# Nanobody replacements against a bacterial DUF2924 domain-containing protein

Target, a bacterial DUF2924 domain-containing protein: MKPGTRLVREWKQQVHTVEVDTEGYQYKGTRYDSLSEIARLITGTRWSGPLFFGVKAKQSRQSTETQ

Starting nanobody (VHH), numbered sequentially along the chain: QVQLVESGGGLVQAGGSLRLSCAVSGRSSSNAIMGWFRQAPGKEREFVATILVKYGTALYADSVKGRFTISRDTAKNMVFLQMNSLKIEDTALYYCAVMYLDDDDDPYSDSGYDYWGQGTQVTVSS

Structure prediction before any mutation:
Amino acid sequence: MKPGTRLVREWKQQVHTVEVDTEGYQYKGTRYDSLSEIARLITGTRWSGPLFFGVKAKQSRQSTETQ
Amino acid sequence: QVQLVESGGGLVQAGGSLRLSCAVSGRSSSNAIMGWFRQAPGKEREFVATILVKYGTALYADSVKGRFTISRDTAKNMVFLQMNSLKIEDTALYYCAVMYLDDDDDPYSDSGYDYWGQGTQVTVSS
């Protein structure tokens, strides 16, 4: 993902912004190595960060995943 | 076995303060998200505050923002909820919960917090 990219997601009427840089992801004044840490904090679930922030499309349902 | 034990609840007048504690045993919470939730009688459990223990980053429900503060002590494996300017509507059973971050993502599952405490009652009187 390009440095300088801003990822924005609304969740339960709150807007969350992540800035991508060459060293990771900046959220609320702290740098993280993983979008998934941020997404889990926001949602309280093990949601994938790339999926939550729309960087990665949902995958096909042919996998062994359950609901 | 991982166990969470809340303490610090009680009866307090509106406008007052309480500090809740949650002790985690059985596993370090240093690579975890910890949360506080509450449930009033006849209502669904609602989110109050959460903290990413490794970084100290916190999020709050709008209803408590500016009044409540979540914090942690990683050495003691504890998290805290400082509750100021308490209102009657803050009356509820307060739970702490933990989500460990060393598991893989699950892009199609809404698997939540791994372990929950039994709760500590907070009652706010006028």
């Amino acid at each position: 993902m390009k440095p300088g990219t801003r990822l924005v997601r609304e969740w339960k009427q709150q807007v969350h912004t992540v800035e991508v840089d060459t060293e990771g992801y900046q959220y609320k004044g702290t740098r993280y190595d993983s979008l998934s840490e941020i997404a889990r904090l926001i949602t309280g679930t093990r949601w994938s960060g790339p999926l939550f922030f729309g960087v990665k499309a949902k995958q096909s349902r042919q996998s062994t995943e359950t609901q | 076995q991982v166990q969470l034990v809340e303490s610090g609840g009680g009866l307090v007048q509106a406008g007052g303060s309480l500090r809740l504690s949650c002790a985690v045993s059985g596993r370090s919470s240093s690579n975890a998200i910890m949360g506080w939730f509450r449930q009033a009688p006849g209502k669904e459990r609602e989110f109050v505050a959460t903290i990413l223990v490794k970084y100290g980053t916190a999020l709050y429900a709008d209803s408590v923002k500016g009044r409540f503060t979540i914090s942690r002590d990683t050495a003691k494996n504890m998290v805290f909820l400082q509750m100021n300017s308490l209102k009657i509507e803050d009356t509820a059973l307060y739970y702490c919960a933990v989500m460990y971050l060393d598991d893989d993502d699950d892009p199609y599952s809404d698997s939540g917090y791994d372990y929950w405490g039994q709760g500590t009652q907070v009652t706010v009187s006028s």

All structures, and all verdicts on whether a replacement strengthens, weakens or maintains binding, come from computation rather than measurement.

## Lys54 to Arg, Tyr55 to Asp, Ser109 to Gly

These binder replacements, two in CDR2 and one in CDR3, are predicted to leave binding about the same. Neither the starting design nor the candidate can be placed reliably on the target, so contacts offer no explanation. The starting design remains the incumbent, the best so far and the basis for the next candidate.

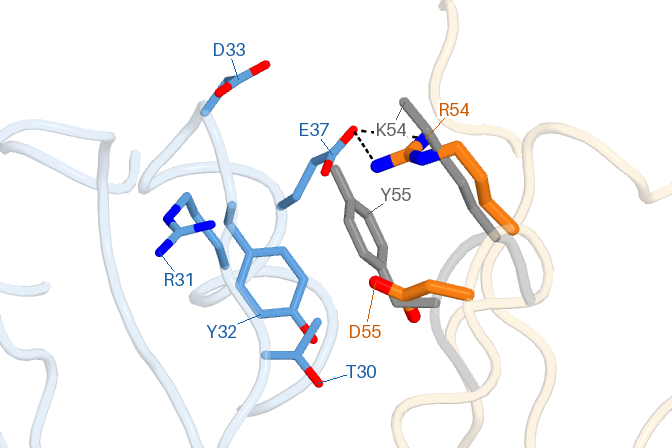
Lys54 to Arg and Tyr55 to Asp near target Thr30, Tyr32 and Glu37, with old side chains gray, new ones orange and target residues blue. Dashes in these pictures mark polar contacts in a single prediction; only those that persist from model to model count as bonds in the text.

## Ala58 to Asp, Leu101 to Tyr, Asp114 to Glu

Changing one CDR2 and two CDR3 residues in this way is predicted to impair binding. The binding mode is uncertain both before and after, leaving the cause unknown. The incumbent stays.

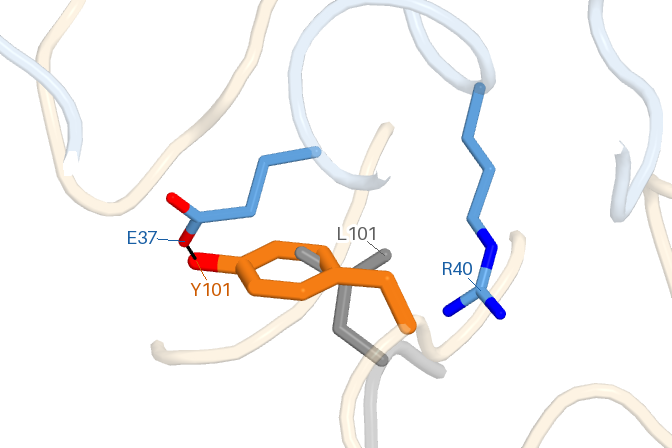
Leu101 to Tyr beside target Glu37 and Arg40.

## Lys54 to Arg, Asp106 to Tyr, Ser109 to Pro

This combination is predicted to improve binding and becomes the incumbent. A well-defined complex now emerges. In CDR3, Tyr106 forms backbone-to-backbone hydrogen bonds with target Arg46 and Ser48 and rests against Arg46, while Pro109 lies against target Thr45 and Trp47. Arg54 in CDR2 only grazes target Glu37. Proline may both stiffen the loop and supply a nonpolar surface suited to tryptophan, although the individual contributions are not separated here.

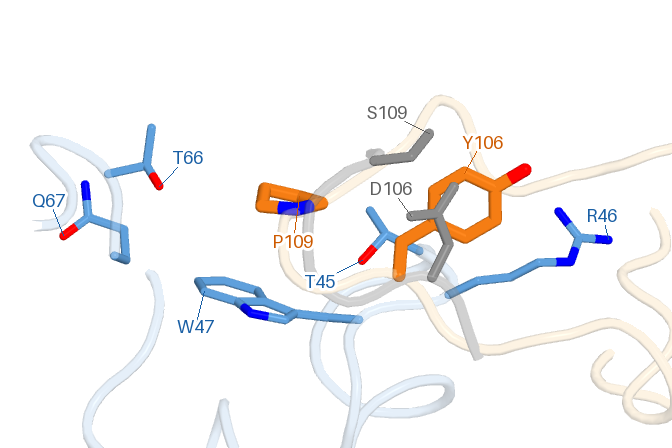
Asp106 to Tyr and Ser109 to Pro with target Thr45, Arg46 and Trp47.

## Tyr108 to Leu

Predicted binding is essentially unchanged by this CDR3 replacement, which is not kept. Either side chain merely brushes target Trp47, suggesting that the aromatic ring contributes little. Nearby, the binder gains a backbone hydrogen bond from Pro107 to target Trp47 and loses one from Tyr100 to target Arg40.

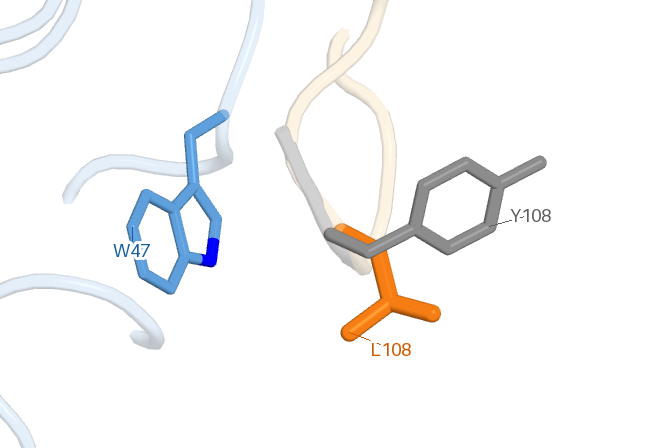
Tyr108 to Leu next to target Trp47.

## Thr50 to Asn

Asparagine at this CDR2 position is predicted to improve binding and is carried forward. Like threonine, it sits against target Leu41, but it also hydrogen-bonds to that residue's backbone. The longer amide side chain plausibly accounts for the gain, which comes despite binder Leu52 losing contact with target Glu37 and binder Tyr100 losing its backbone bond to target Arg40.

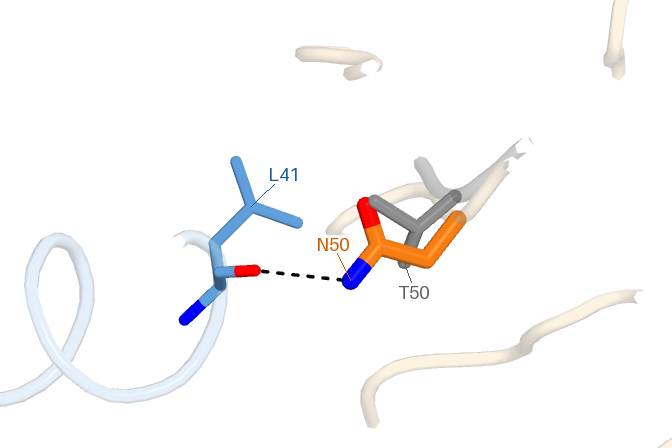
Thr50 to Asn beside target Leu41.

## Ile33 to Phe, Tyr55 to Asn, Asp114 to Thr

With one replacement in each CDR, this candidate is predicted to impair binding severely and is discarded. In the incumbent, Ile33 contacts target Arg40 and Leu41, Tyr55 covers target Thr30, Tyr32 and Glu37 and hydrogen-bonds to the last, and Asp114 forms a salt bridge with target Arg46. The candidate has no dependable placement. Crowding, reduced aromatic surface or lost charge could each contribute.

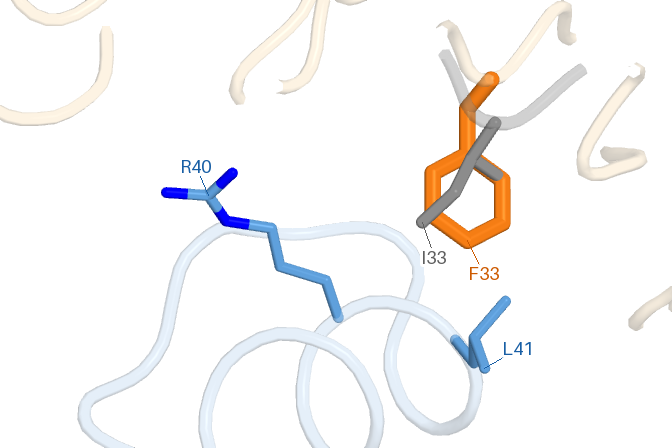
Ile33 to Phe with target Arg40 and Leu41.

## Tyr100 to Met, Asp110 to Gly, Tyr113 to Phe

A large impairment of binding is predicted for these CDR3 replacements, so the incumbent stands. Met100 retains the backbone hydrogen bond to target Arg46, and Phe113 still meets target Gly44. Gly110, however, only skims target Thr45, giving up the aspartate's salt bridge, packing and hydrogen bond with Arg46. That loss is the likeliest cause, and new hydrogen bonds from binder Ser111 to Arg46 apparently do not compensate.

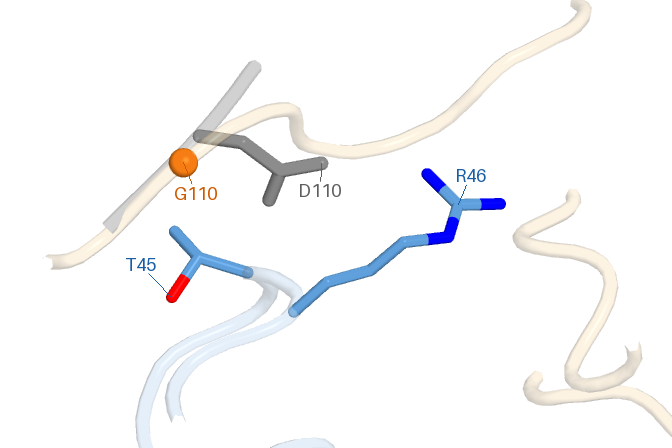
Asp110 to Gly near target Thr45 and Arg46.

## Leu52 to Asp, Ala58 to Ser, Pro107 to Asp

Together these replacements are predicted to improve binding, and all three enter the incumbent. In CDR2, Asp52 trades leucine's packing against target Tyr32 and Leu41 for a hydrogen bond to Tyr32, though it lies near the like-charged target Glu37. Binder positions 58 and 107 remain marginal contacts. Binder Leu101 now settles against target Glu37 and Arg40, while binder Tyr55 loses its hydrogen bond to Glu37. The new bond and packing may outweigh the repulsion, but no single replacement can be credited.

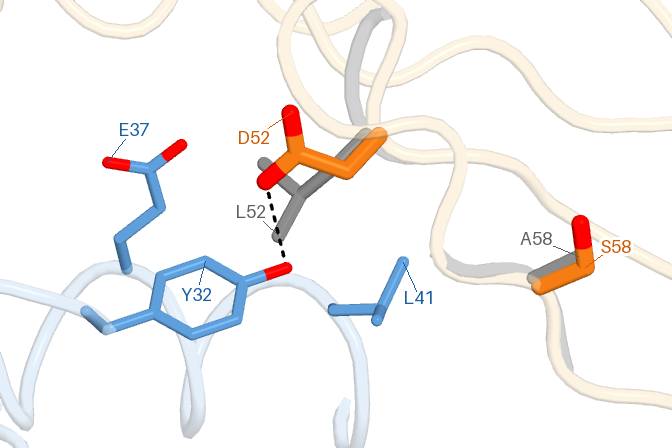
Leu52 to Asp and Ala58 to Ser with target Tyr32, Glu37 and Leu41.

## Asp114 to Glu

Lengthening this CDR3 side chain is predicted to impair binding, and aspartate is retained. The salt bridge to target Arg46 disappears, and glutamate finds no lasting partner. Binder Met99 and Tyr100 also lose contacts with Arg46, although binder Gly112 gains a backbone bond to target Gly44. Since the charge is unchanged, the position of the carboxylate appears to matter.

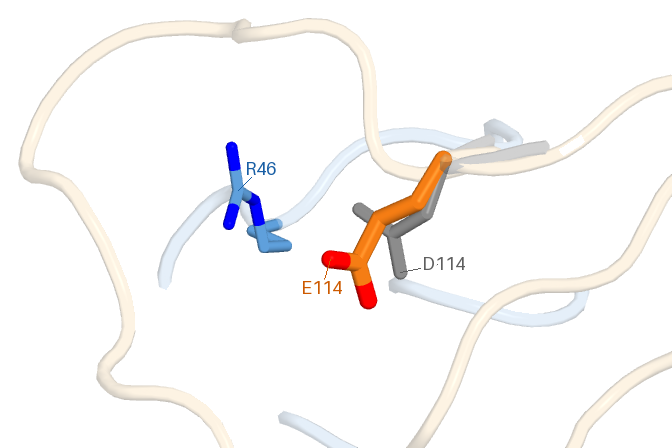
Asp114 to Glu beside target Arg46.

## Ile51 to Gln, Arg54 to Tyr, Asp105 to Pro

This set is predicted to impair binding greatly and is rejected. In the incumbent's CDR2, Ile51 hardly reaches target Leu41, while Arg54 pairs with target Glu37. Asp105 in CDR3 forms a salt bridge with target Arg40, hydrogen-bonds to Ser36 and contacts Ser48. The candidate's orientation is unresolved, but removing both charge pairs is a plausible cause.

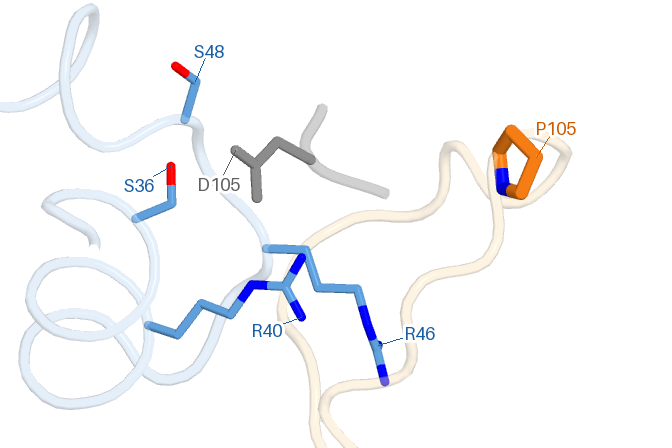
Asp105 to Pro near target Ser36, Arg40, Arg46 and Ser48, with the candidate superposed on the earlier design's pose.

## Tyr55 to His, Leu101 to Asn, Gly112 to Ala

The prediction here is impaired binding, leaving the incumbent in place. His55 in CDR2 keeps contact with target Thr30 and Tyr32 but not Glu37. In CDR3, Asn101 exchanges packing against target Glu37 and Arg40 for a hydrogen bond to Arg40. Ala112 adds contacts along target Gly44 to Arg46, while binder Asp110 loses part of its hold on Arg46. Reduced packing around Glu37 may outweigh the gains, which include relief of the repulsion at binder Asp52.

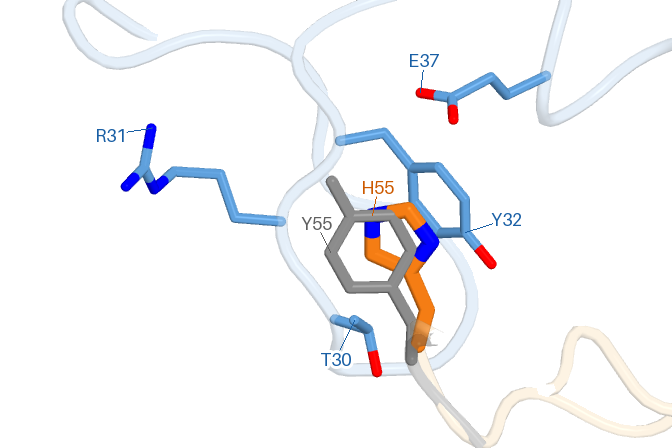
Tyr55 to His with target Thr30, Tyr32 and Glu37.

## Pro109 to Ile

This single CDR3 replacement is predicted to impair binding sharply, so proline stays. Isoleucine leaves target Thr45 and Trp47 and makes only glancing contact with Arg46. Binder Tyr55 and Leu101 also lose their packing against target Glu37. Such distant effects suggest that the proline ring maintains a loop shape on which the wider interface depends.

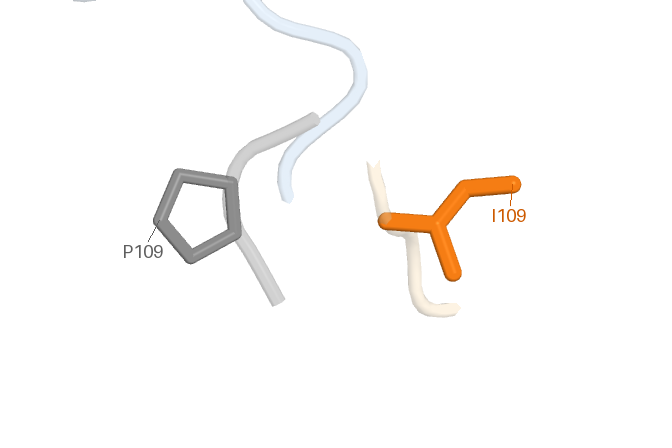
Pro109 to Ile, with the earlier binder superposed on the candidate's pose.

## Tyr55 to Gly, Tyr106 to Asp, Pro109 to Glu

Binding is predicted to be strongly impaired, and none of these replacements is kept. No reliable complex is obtained. Glycine removes the CDR2 ring that covers target Thr30, Tyr32 and Glu37, while the acids alter the CDR3 stretch running along target Thr45 to Ser48. Given the preceding candidate, losing proline might alone suffice.

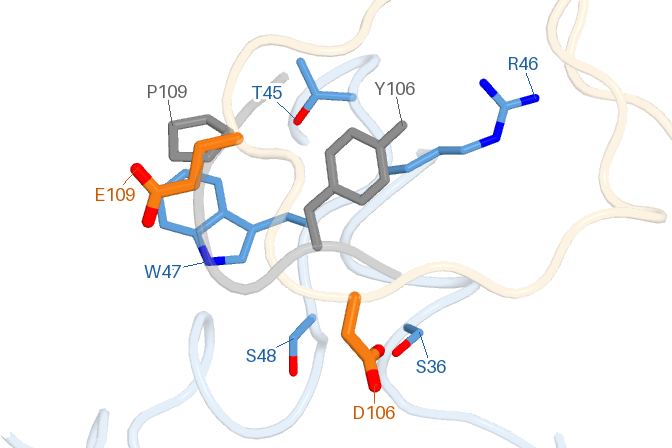
Tyr106 to Asp and Pro109 to Glu near target Thr45, Arg46, Trp47 and Ser48.

## Tyr55 to Ile, Ser58 to Thr, Tyr106 to Asp

These replacements are predicted to impair binding severely, and the incumbent is unchanged. Ile55 reaches target Thr30 and Tyr32 but not Glu37, and Thr58 remains peripheral to target Lys28. Asp106 preserves the backbone bonds to target Arg46 and Ser48. However, binder Leu101 loses its packing against target Arg40, and binder Asp110 its packing and hydrogen bond with Arg46. Another negative charge may unsettle the already acidic CDR3.

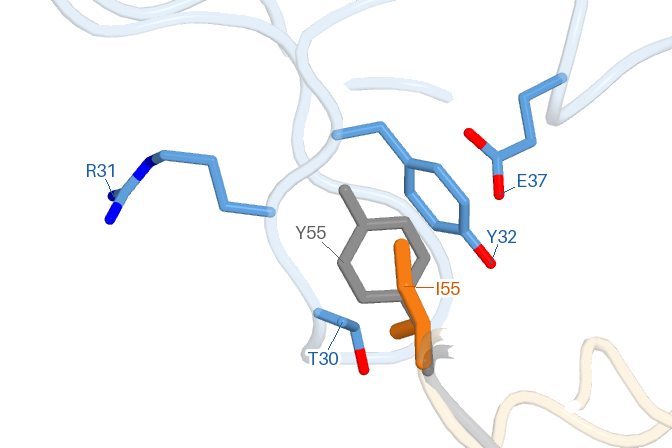
Tyr55 to Ile beside target Thr30, Tyr32 and Glu37.

## Asn50 to Asp, Leu59 to Ser, Tyr106 to Asp

A major impairment of binding is predicted, and this candidate is dropped. Its placement is uncertain, so only the old contacts give clues. Leu59 in CDR2 nestles among target His16, Lys28, Leu41 and Ile42, a patch serine is probably too small and polar to fill. Aspartate at binder position 50 lacks the amide that can donate a hydrogen bond to the Leu41 backbone, and Asp106 again adds charge to CDR3.

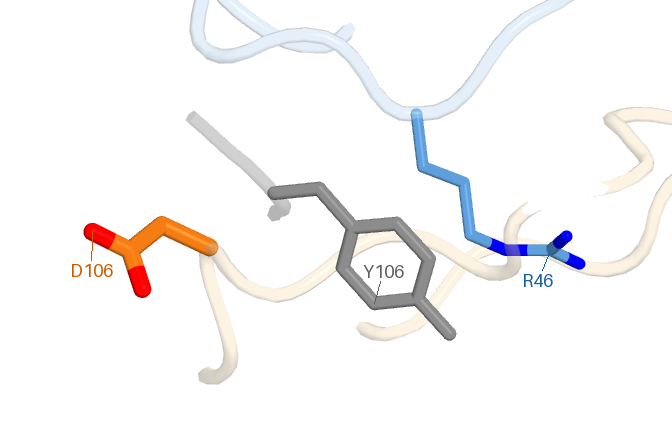
Tyr106 to Asp near target Arg46, with the candidate superposed on the earlier design's pose.

## Asp52 to Trp, Tyr108 to Ile, Asp110 to Tyr

This combination is predicted to impair binding greatly and is not adopted. Trp52 in CDR2 spreads across target Tyr32, Glu37 and Leu41 and bonds to the Glu37 backbone, while Ile108 in CDR3 stays marginal. Tyr110 makes a backbone bond with target Arg46 but loses the salt bridge and packing. Binder Leu101 and Tyr113 also lose contacts. The added aromatic surface seemingly cannot offset these losses.

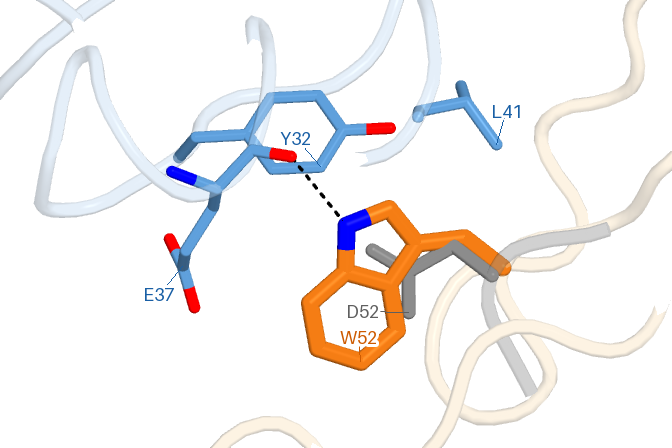
Asp52 to Trp with target Tyr32, Glu37 and Leu41.

## Asp52 to Ser, Leu59 to Tyr, Asp107 to Glu

Predicted binding is heavily impaired, so the incumbent holds. No trustworthy arrangement is available to show why. Tyrosine may be too bulky for the leucine's site beside target Leu41 and Ile42, and serine may fall short of the aspartate's hydrogen bond to target Tyr32. Binder Asp107 has little contact to lose.

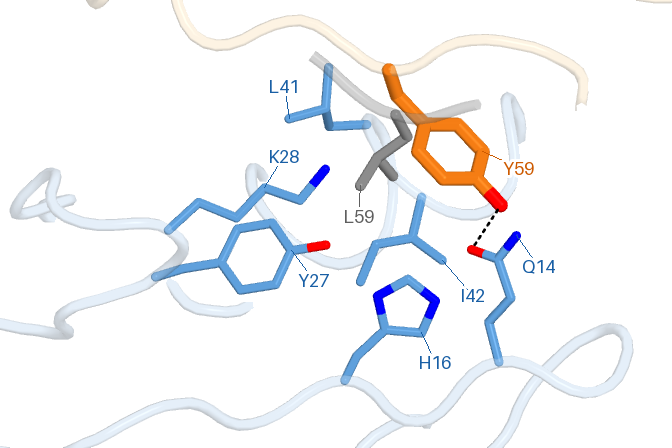
Leu59 to Tyr among target His16, Lys28, Leu41 and Ile42.

## Asn50 to Thr, Asp52 to Leu, Tyr106 to Asp

Restoring these three starting residues is predicted to impair binding severely, and the candidate is set aside. Thr50 and Leu52 offer packing but forfeit the hydrogen bonds to target Leu41 and Tyr32. Asp106 keeps its backbone bonds, yet binder Asp110 again loosens its hold on target Arg46. Every return to Asp106 accompanies a large predicted loss, though it is never tested alone.

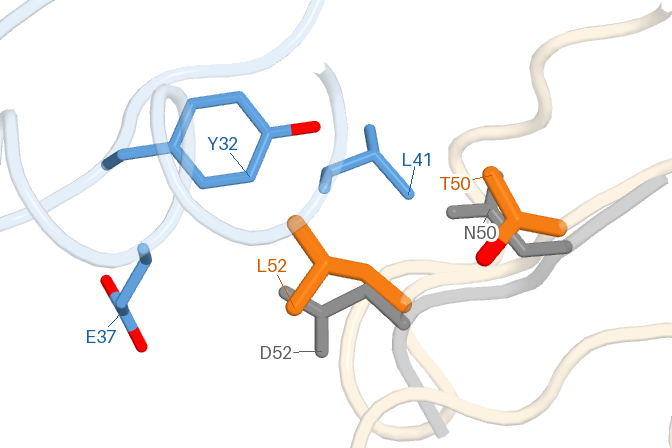
Asn50 to Thr and Asp52 to Leu near target Tyr32, Glu37 and Leu41.

## Leu59 to Gln, Leu101 to Gly, Asp110 to Thr

These changes are predicted to impair binding and are not retained. Gln59 in CDR2 hydrogen-bonds to the backbone of target Leu41 and Ile42 but no longer contacts His16 or Lys28. In CDR3, Gly101 surrenders packing against target Glu37 and Arg40, and Thr110 holds target Arg46 only through the backbone. The new hydrogen bonds probably repay only part of the lost packing and charge pairing.

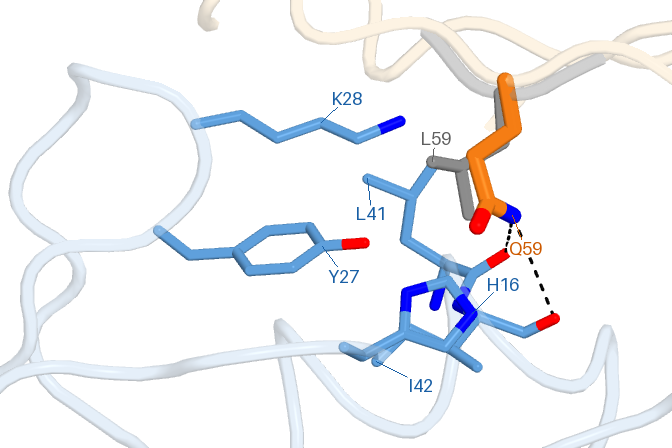
Leu59 to Gln with target His16, Lys28, Leu41 and Ile42.

## The resulting design and the target's preferences

The best design overall carries Thr50 to Asn, Leu52 to Asp, Lys54 to Arg, Ala58 to Ser, Asp106 to Tyr, Pro107 to Asp and Ser109 to Pro. It is predicted to bind far better than the starting nanobody, through a confidently modelled interface.

Final sequence: QVQLVESGGGLVQAGGSLRLSCAVSGRSSSNAIMGWFRQAPGKEREFVANIDVRYGTSLYADSVKGRFTISRDTAKNMVFLQMNSLKIEDTALYYCAVMYLDDDDYDYPDSGYDYWGQGTQVTVSS

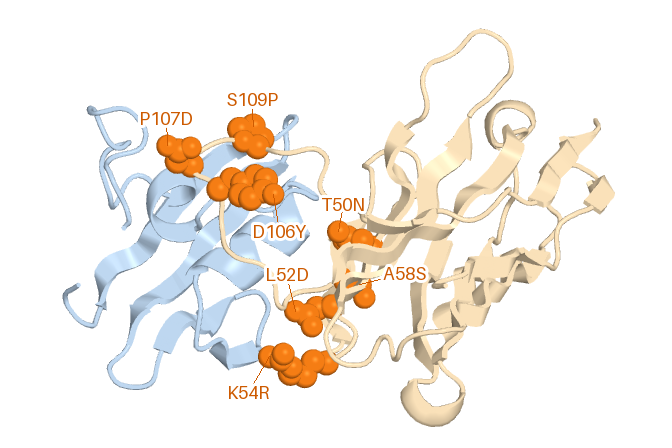
The whole final complex, with the target pale blue, the binder pale orange and side chains that differ from the start shown as orange spheres.

The predictions favor a CDR3 that places carboxylates precisely around the target's arginines: Asp105 against Arg40, and Asp103, Asp110 and Asp114 against Arg46. They also favor rigid Pro109 against target Thr45 and Trp47 and, with less direct support, tyrosine at 106, where the backbones pair.

Around target Tyr32, Glu37 and Leu41, they favor a mixed binder surface: a hydrogen-bond donor at Asn50, an acceptor at Asp52, a positive charge at Arg54, a large aromatic ring at Tyr55, and medium-sized nonpolar side chains at Ile33, Leu59 and Leu101. Only the preferences for Asn50, Pro109 and Asp114 rest on single replacements. Binder side chains 58, 107 and 108 make little contact.

The predictions argue against replacing Pro109, lengthening Asp114, removing the acids that meet the arginines, returning an acid to position 106, or exchanging the packing residues for ones of very different size or polarity. Extra contacts elsewhere do not rescue predicted binding in the candidates that give up a salt bridge to target Arg46.